Substitutions in a nanobody designed against an Rgg domain protein

The target is the HTH-type transcriptional regulator Rgg C-terminal domain-containing protein from Lactobacillaceae.

Target sequence: MLKNGSETIDVNWNHQADFLYIILSTALIMAFQGKIPELAQLIKQAGNSIHNEQYLYEKTELHFIKGLLDYLKGDRIVAKQSIKESIDVFQVLNSPKLVDLYNRRWQEFLNRQKIDNKKFR

Starting nanobody, numbered sequentially along the chain: QVQLVESGGGLVQPGGSLRLSCAASGFSFSDENVYAMGWFRQAPGQGLEAVAAINRKKNKTYYADSVKGRFTISRDNSKNTLYLQMNSLRAEDTAVYYCAALLRRSSDPYHLHLYWGQGTLVTVSS

In silico complex, binder last:
């Protein structure tokens, strides 16, 4: 179940706090907590909300989060490719703060999986 | 510190109505650091669905397609409370409902923090 918590999200994106941003933020948290059914449904909901290329930053974040889901499901090679592709888009967009942020998010995610694996039997 | 407490859940028949409340403490809704607030739900054994949200800056509301026309999100800044009015309830609306807030903290002004409560159960059954 959900509990009170927080995760950091860089607000330097030029993007509005809308329904899509709330969905993506929550999906990232579910990924960090290893909550696969919750994450999968939020990914589906986010994807249905993205219609065109004016959502490029959100599309890129969603691609990253899909990579986290793939990792949780055991598809580590596909996951790492998706992570790299997402960070490469931020590099093309000349967004060095986002490149750094998503590299740190990827490393923190991996660290949390080590701890969570110890919890499950 | 930041807390969100949901209430108003219960048992209701199909076609009925409920009003959920989310009492917030540790921040004020009128604070410029409140970025957005909203409602999520989770049915037993299911994934998490975003239901409704309200954007501080443009005072815009958003709804999932599954609840449009039946649910209304609102807020009362004087009571520091967020509401979800749920009408024409259906069995598929049965879930634990969570209140959530996106806040910017003065101690960490370059990041948003997402907070959520413990939830309130809504059961729609004959």
């Amino acid at each position: 179940m959900l509990k009170n918590g927080s995760e950091t999200i860089d607000v330097n994106w030029n993007h509005q706090a809308d329904f899509l941003y709330i969905i993506l933020s929550t999906a990232l948290i579910m990924a960090f907590q290893g909550k696969i059914p919750e994450l999968a449904q939020l990914i589906k909901q986010a994807g249905n909300s993205i219609h065109n290329e004016q959502y490029l930053y959100e599309k890129t974040e969603l691609h990253f989060i899909k990579g986290l889901l793939d990792y949780l499901k055991g598809d580590r090679i596909v996951a790492k490719q998706s992570i790299k592709e997402s960070i490469d888009v931020f590099q093309v967009l000349n967004s060095p703060k986002l490149v750094d942020l998503y590299n740190r998010r990827w490393q923190e995610f991996l660290n949390r999986q080590k701890i969570d694996n110890k919890k499950f039997r | 510190q930041v807390q969100l407490v949901e209430s108003g859940g219960g048992l209701v028949q199909p076609g009925g109505s409920l009003r959920l409340s989310c009492a917030a403490s540790g921040f004020s809704f009128s604070d410029e650091n409140v970025y957005a607030m909203g409602w999520f739900r989770q049915a037993p054994g299911q994934g998490l669905e975003a239901v409704a949200a309200i954007n501080r800056k443009k005072n815009k509301t958003y709804y999932a397609d599954s609840v449009k026309g039946r649910f209304t999100i609102s807020r009362d800044n004087s009571k520091n409370t967020l509401y979800l009015q749920m009408n024409s309830l259906r069995a598929e609306d049965t879930a634990v409902y969570y209140c959530a807030a996106l806040l910017r903290r003065s101690s960490d002004p370059y990041h948003l923090h997402l907070y959520w409560g413990q939830g309130t159960l809504v059961t729609v059954s004959s």

Nothing here is measured in a lab: the structures and the effect of every substitution are computed predictions.

Would H111D, in CDR3, be expected to make the starting binder worse or better at binding the target? Worse. H111 rests against target T8, I9 and D10, whereas aspartate finds no lasting partner. Lost packing and repulsion from target D10 are plausible causes. The starting design remains the reference, the best design so far, on which each step builds.

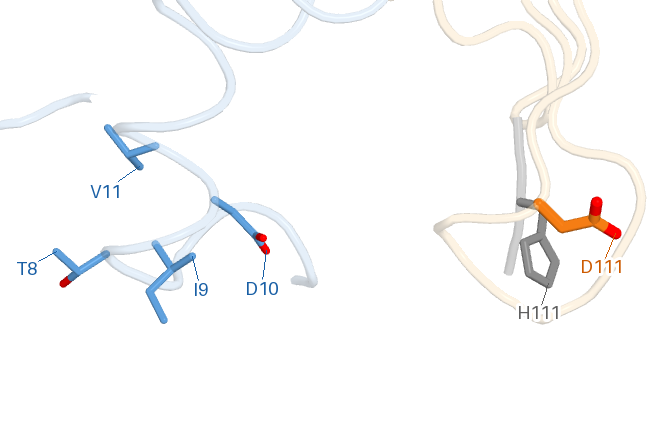
H111D beside target T8, I9, D10 and V11, with the old side chain gray, the new one orange and target residues blue. Here and below, any dashes link polar atoms that lie close in one sampled model; the text goes by what most predictions agree on, which may be fewer bonds.

Say we engineer Y110R into CDR3. Is the prediction a gain, a loss or no real change in binding? No real change. The backbone hydrogen bond from Y110 to target V11 disappears, and arginine only grazes target T8. Binder W116 picks up target T26, which may offset this and other lost contacts. The substitution is not kept.

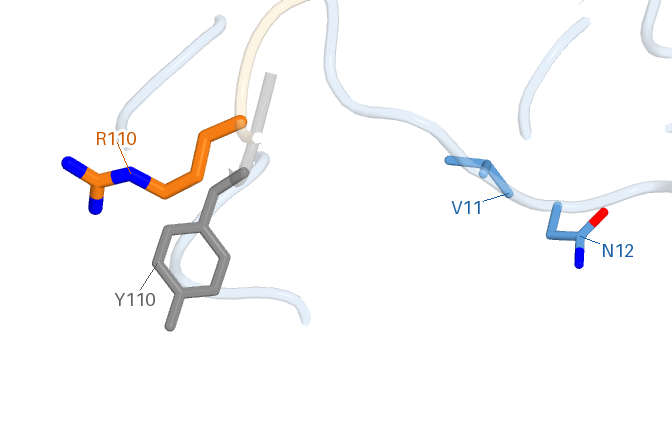
Y110R with target V11 and N12.

Do D108L and Y115R, both in CDR3, compromise predicted binding? No, it stays about the same. Position 108 gives up a faint contact with target T8, and position 115 moves from target S6 to N4. The loop also loses backbone hydrogen bonds to target I9 and V11 while binder W116 gains target T26, so the contacts do not readily explain the even result. The reference is unchanged.

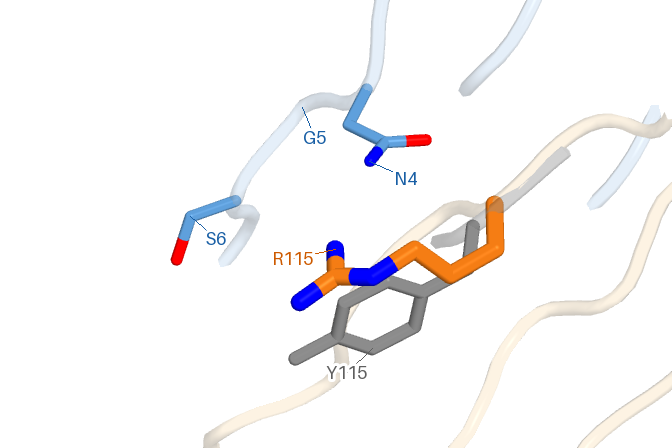
Y115R with target N4, G5 and S6.

Does a variant with N55S and Y62N in CDR2 and Y110F in CDR3 retain, exceed or fall short of the reference's modelled binding? It falls short. S55 sits more firmly against target D18 than asparagine does, N62 still meets target F19, and F110 keeps the backbone bond to target V11. Losing an aromatic ring beside target F19 could be the cost, but no substitution is isolated, and all three are dropped.

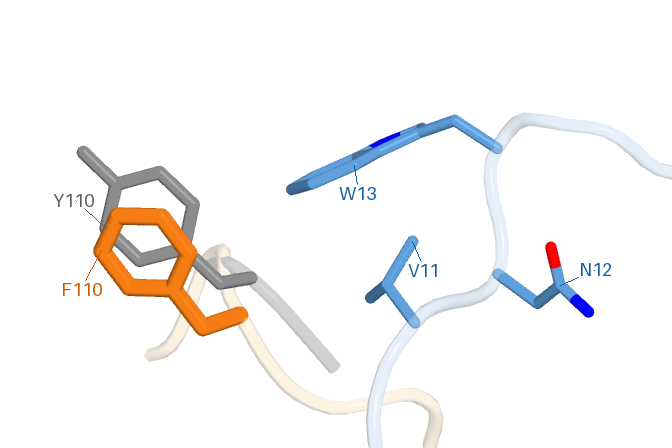
Y110F with target V11, N12 and W13.

Is Y35F in CDR1, combined with Y110R and H111D, a gain in predicted affinity? No, it is a large loss. F35 stays against target Y21. R110 trades the backbone bond to target V11 for contacts with target Y21, Y57 and L98 and a salt bridge to target E61, while D111 loses the histidine's packing. The binder shifts, and its L112 lets go of target I9 and V11. The new salt bridge apparently cannot make up for a displaced loop, and the reference stands.

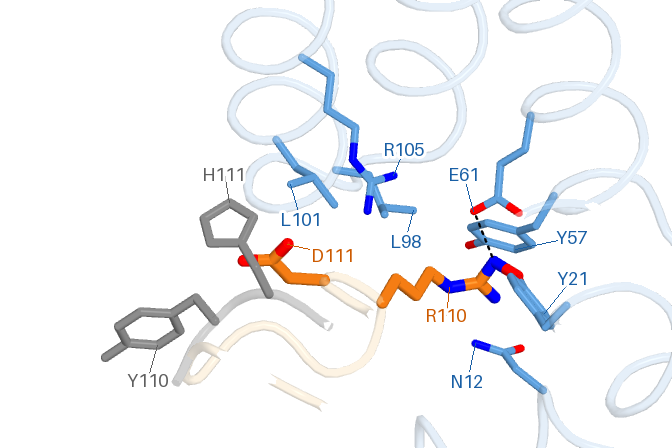
Y110R and H111D, with the old binder laid onto the new pose, among target residues including Y21, Y57, E61 and L98.

In what direction, if any, would L112K, H113N and L114T in CDR3 move computed binding? Downward. K112 keeps target Y21 but loses target V11 and the backbone bond to target I9. N113 loses light contact with target E7 and T8. L114 covers target S25, T26 and I29, while threonine reaches only I29. Polar side chains probably suit this largely nonpolar surface less well than the leucines, and none is kept.

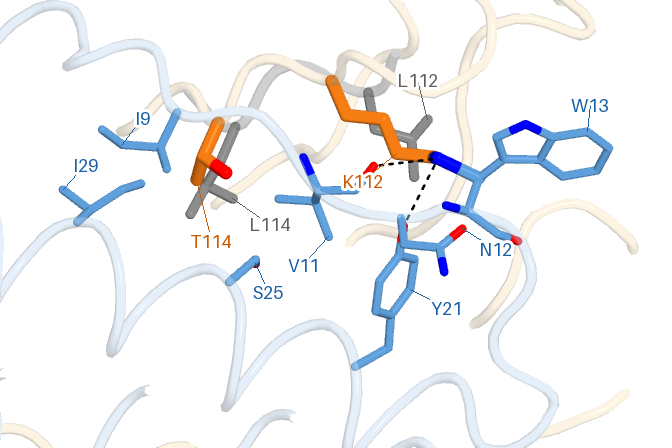
L112K and L114T with target residues including I9, V11, Y21, S25 and I29.

Would the CDR3 substitutions P109A, L112F and L114V make predicted binding worse or better? Worse. A109 loses a slight touch on target V11, F112 holds none of the leucine's contacts with target I9, V11 and Y21, and V114 meets only target I29. All three replacements are nonpolar, which suggests that shape and reach matter too, though their effects cannot be separated. The reference stays.

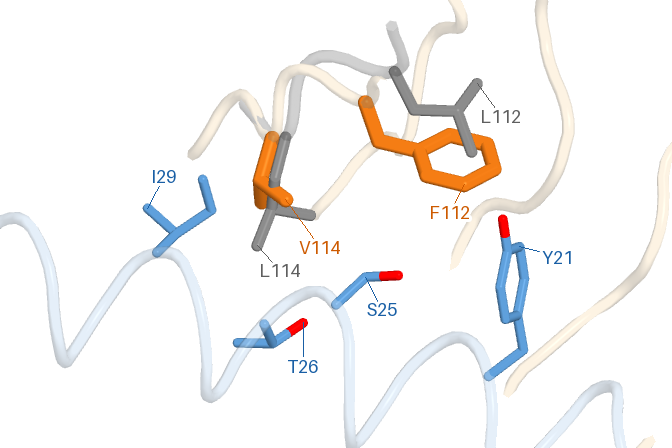
L112F and L114V, with the old binder laid onto the new pose, near target Y21, S25, T26 and I29.

Suppose we put H113D into CDR3. Should we expect a gain, a loss or no real change in binding? A gain. Histidine only brushes target E7 and T8, whereas aspartate hydrogen-bonds to S6 in the same target loop. A carboxylate is a good partner for serine and may help seat CDR3, where L112 now also packs against target I9. This design becomes the reference.

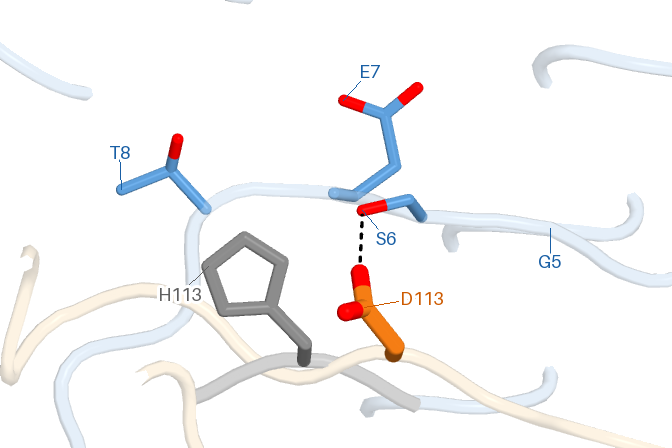
H113D with target G5, S6, E7 and T8.

Does Y110W compromise modelled binding? Yes, it does. In the current reference, the backbone of Y110 bonds to that of target I9. Tryptophan loses this bond and lies against target D10, and binder W116 loses its packing with target K3. The larger ring may fit poorly where the two backbones meet, so tyrosine stays.

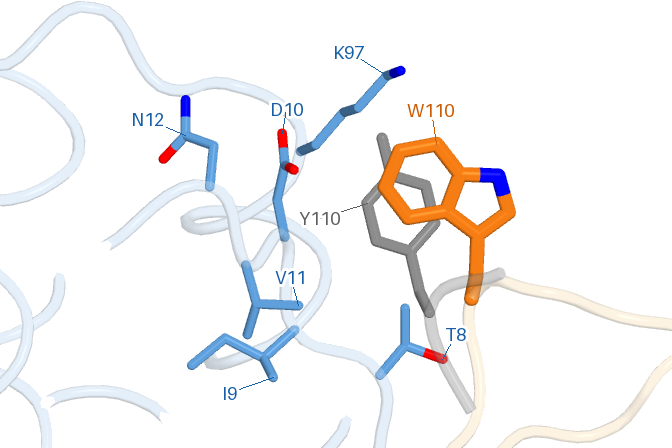
Y110W with target T8 through N12 and K97.

Is the CDR3 variant R105E predicted to retain, exceed or fall short of the reference's binding? It falls short. Binder R105 hydrogen-bonds to target S6, but glutamate makes no stable contact and the binder changes position. The reversed charge may be unwelcome near a target loop carrying E7 and D10. The substitution is discarded.

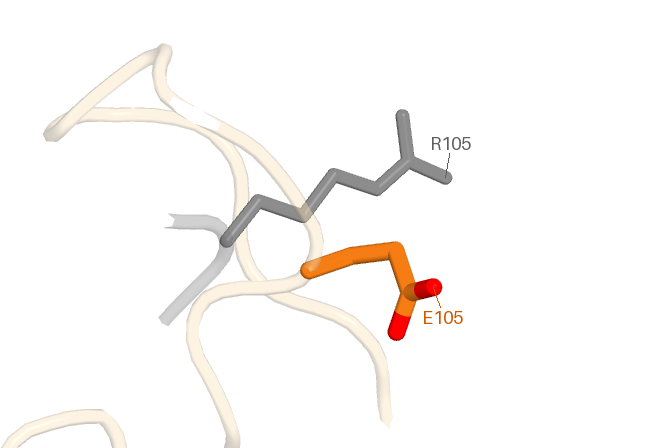
R105E, with the old binder laid onto the new pose and no target residue close enough to draw.

Is D113S a gain-of-affinity substitution in the prediction? No, it reduces affinity there. Serine loses the hydrogen bond to target S6, and binder L112 loses its packing against target I9. Both contacts arrive with D113 and leave with it, which supports the idea that they account for its benefit. Aspartate stays.

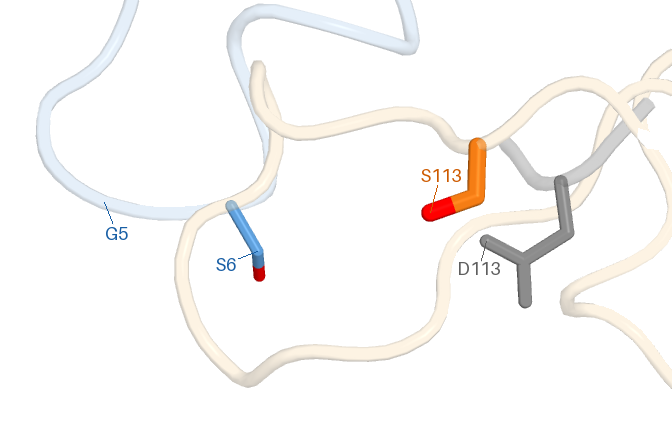
D113S with target G5 and S6.

Which way, if any, would Y35F in CDR1 and K58T in CDR2 move expected binding? Upward. Either ring at position 35 lies against target Y21, and neither residue at 58 has a persistent target contact, so the contacts leave the gain unexplained. Both substitutions enter the reference.

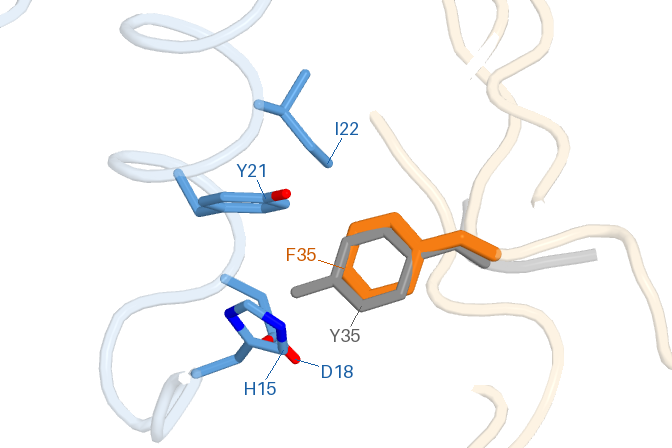
Y35F with target H15, D18, Y21 and I22.

Would S107E, in CDR3, make computed binding worse or better? Neither. Serine and glutamate both lack a steady partner on the target, so the added charge probably faces solvent. The reference keeps serine.

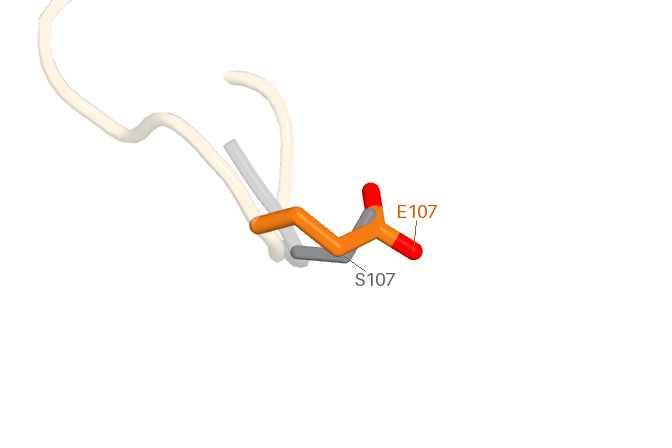
S107E, with no target residue near enough to draw.

Say we restore the CDR2 lysine with T58K and add Y110N and H111T in CDR3. Gain, loss or no real change in predicted binding? Gain. K58 has no lasting target contact, just like T58. N110 keeps the tyrosine's backbone bond to target I9 and its packing with target V11. T111 exchanges packing against target T8 for light contacts with target S6, E7 and I9. Smaller, uncharged side chains may let the two backbones lie together more easily, but no single substitution can be credited. All three are carried forward.

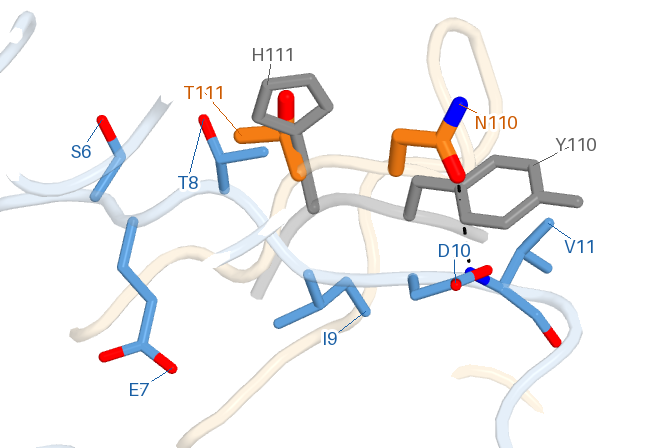
Y110N and H111T with target S6 through V11.

Do A36V in CDR1 and R104S and R105S in CDR3 compromise modelled binding? Yes, severely. V36 keeps target I22 and adds target D18, while the serines lose the arginines' light contacts with target S6, I9 and V11. The binder shifts, its L102 moving from target I22 to Y21 and its L112 losing its packing with target E7. Crowding by valine or the loss of two positive charges could be responsible. None is kept.

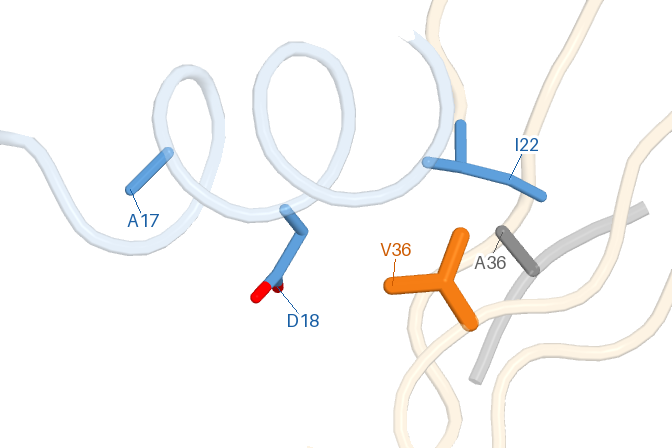
A36V with target A17, D18 and I22.

The best design overall carries Y35F, Y110N, H111T and H113D. It is predicted to bind far better than the start, with a confidently modelled interface.

Final sequence: QVQLVESGGGLVQPGGSLRLSCAASGFSFSDENVFAMGWFRQAPGQGLEAVAAINRKKNKTYYADSVKGRFTISRDNSKNTLYLQMNSLRAEDTAVYYCAALLRRSSDPNTLDLYWGQGTLVTVSS

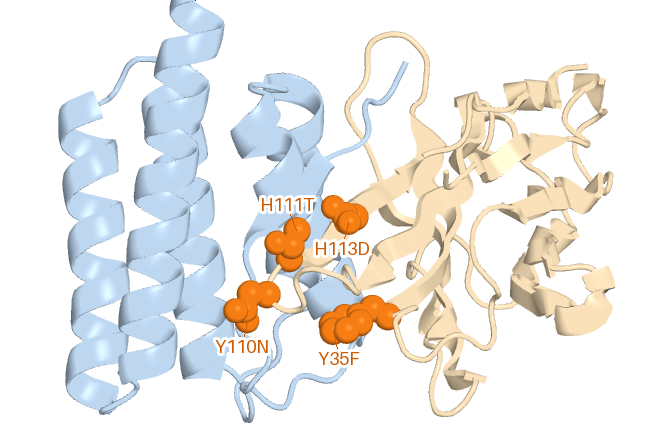
The final complex, with the target pale blue, the binder pale orange and side chains that differ from the start as orange spheres.

The predictions favor a binder that covers the target's helical surface with nonpolar side chains and runs CDR3 along its N-terminal stretch. On the helices, binder F35 and Y62 set aromatic rings against target Y21 and F19, while the binder's small A36 and larger F40 and L102 meet target I22. The framework also supplies L48, Y98 and W116 around target L2, and a hydrogen bond from Q42 to target E38, though no step varies these positions.

In CDR3, binder N110, L112 and L114 pair their backbones with target I9, E7 and G5. The favored side chains are small and uncharged at 110 and 111, leucine at 112 and 114, aspartate at 113 and arginine at 105, with the last two supported by single substitutions. The predictions argue against glutamate at 105, tryptophan at 110, aspartate at 111 and serine at 113. Less certainly, because the evidence comes from combined substitutions, they also discourage replacing the two leucines, removing the ring at 62, or enlarging position 36 while stripping the loop of its arginines.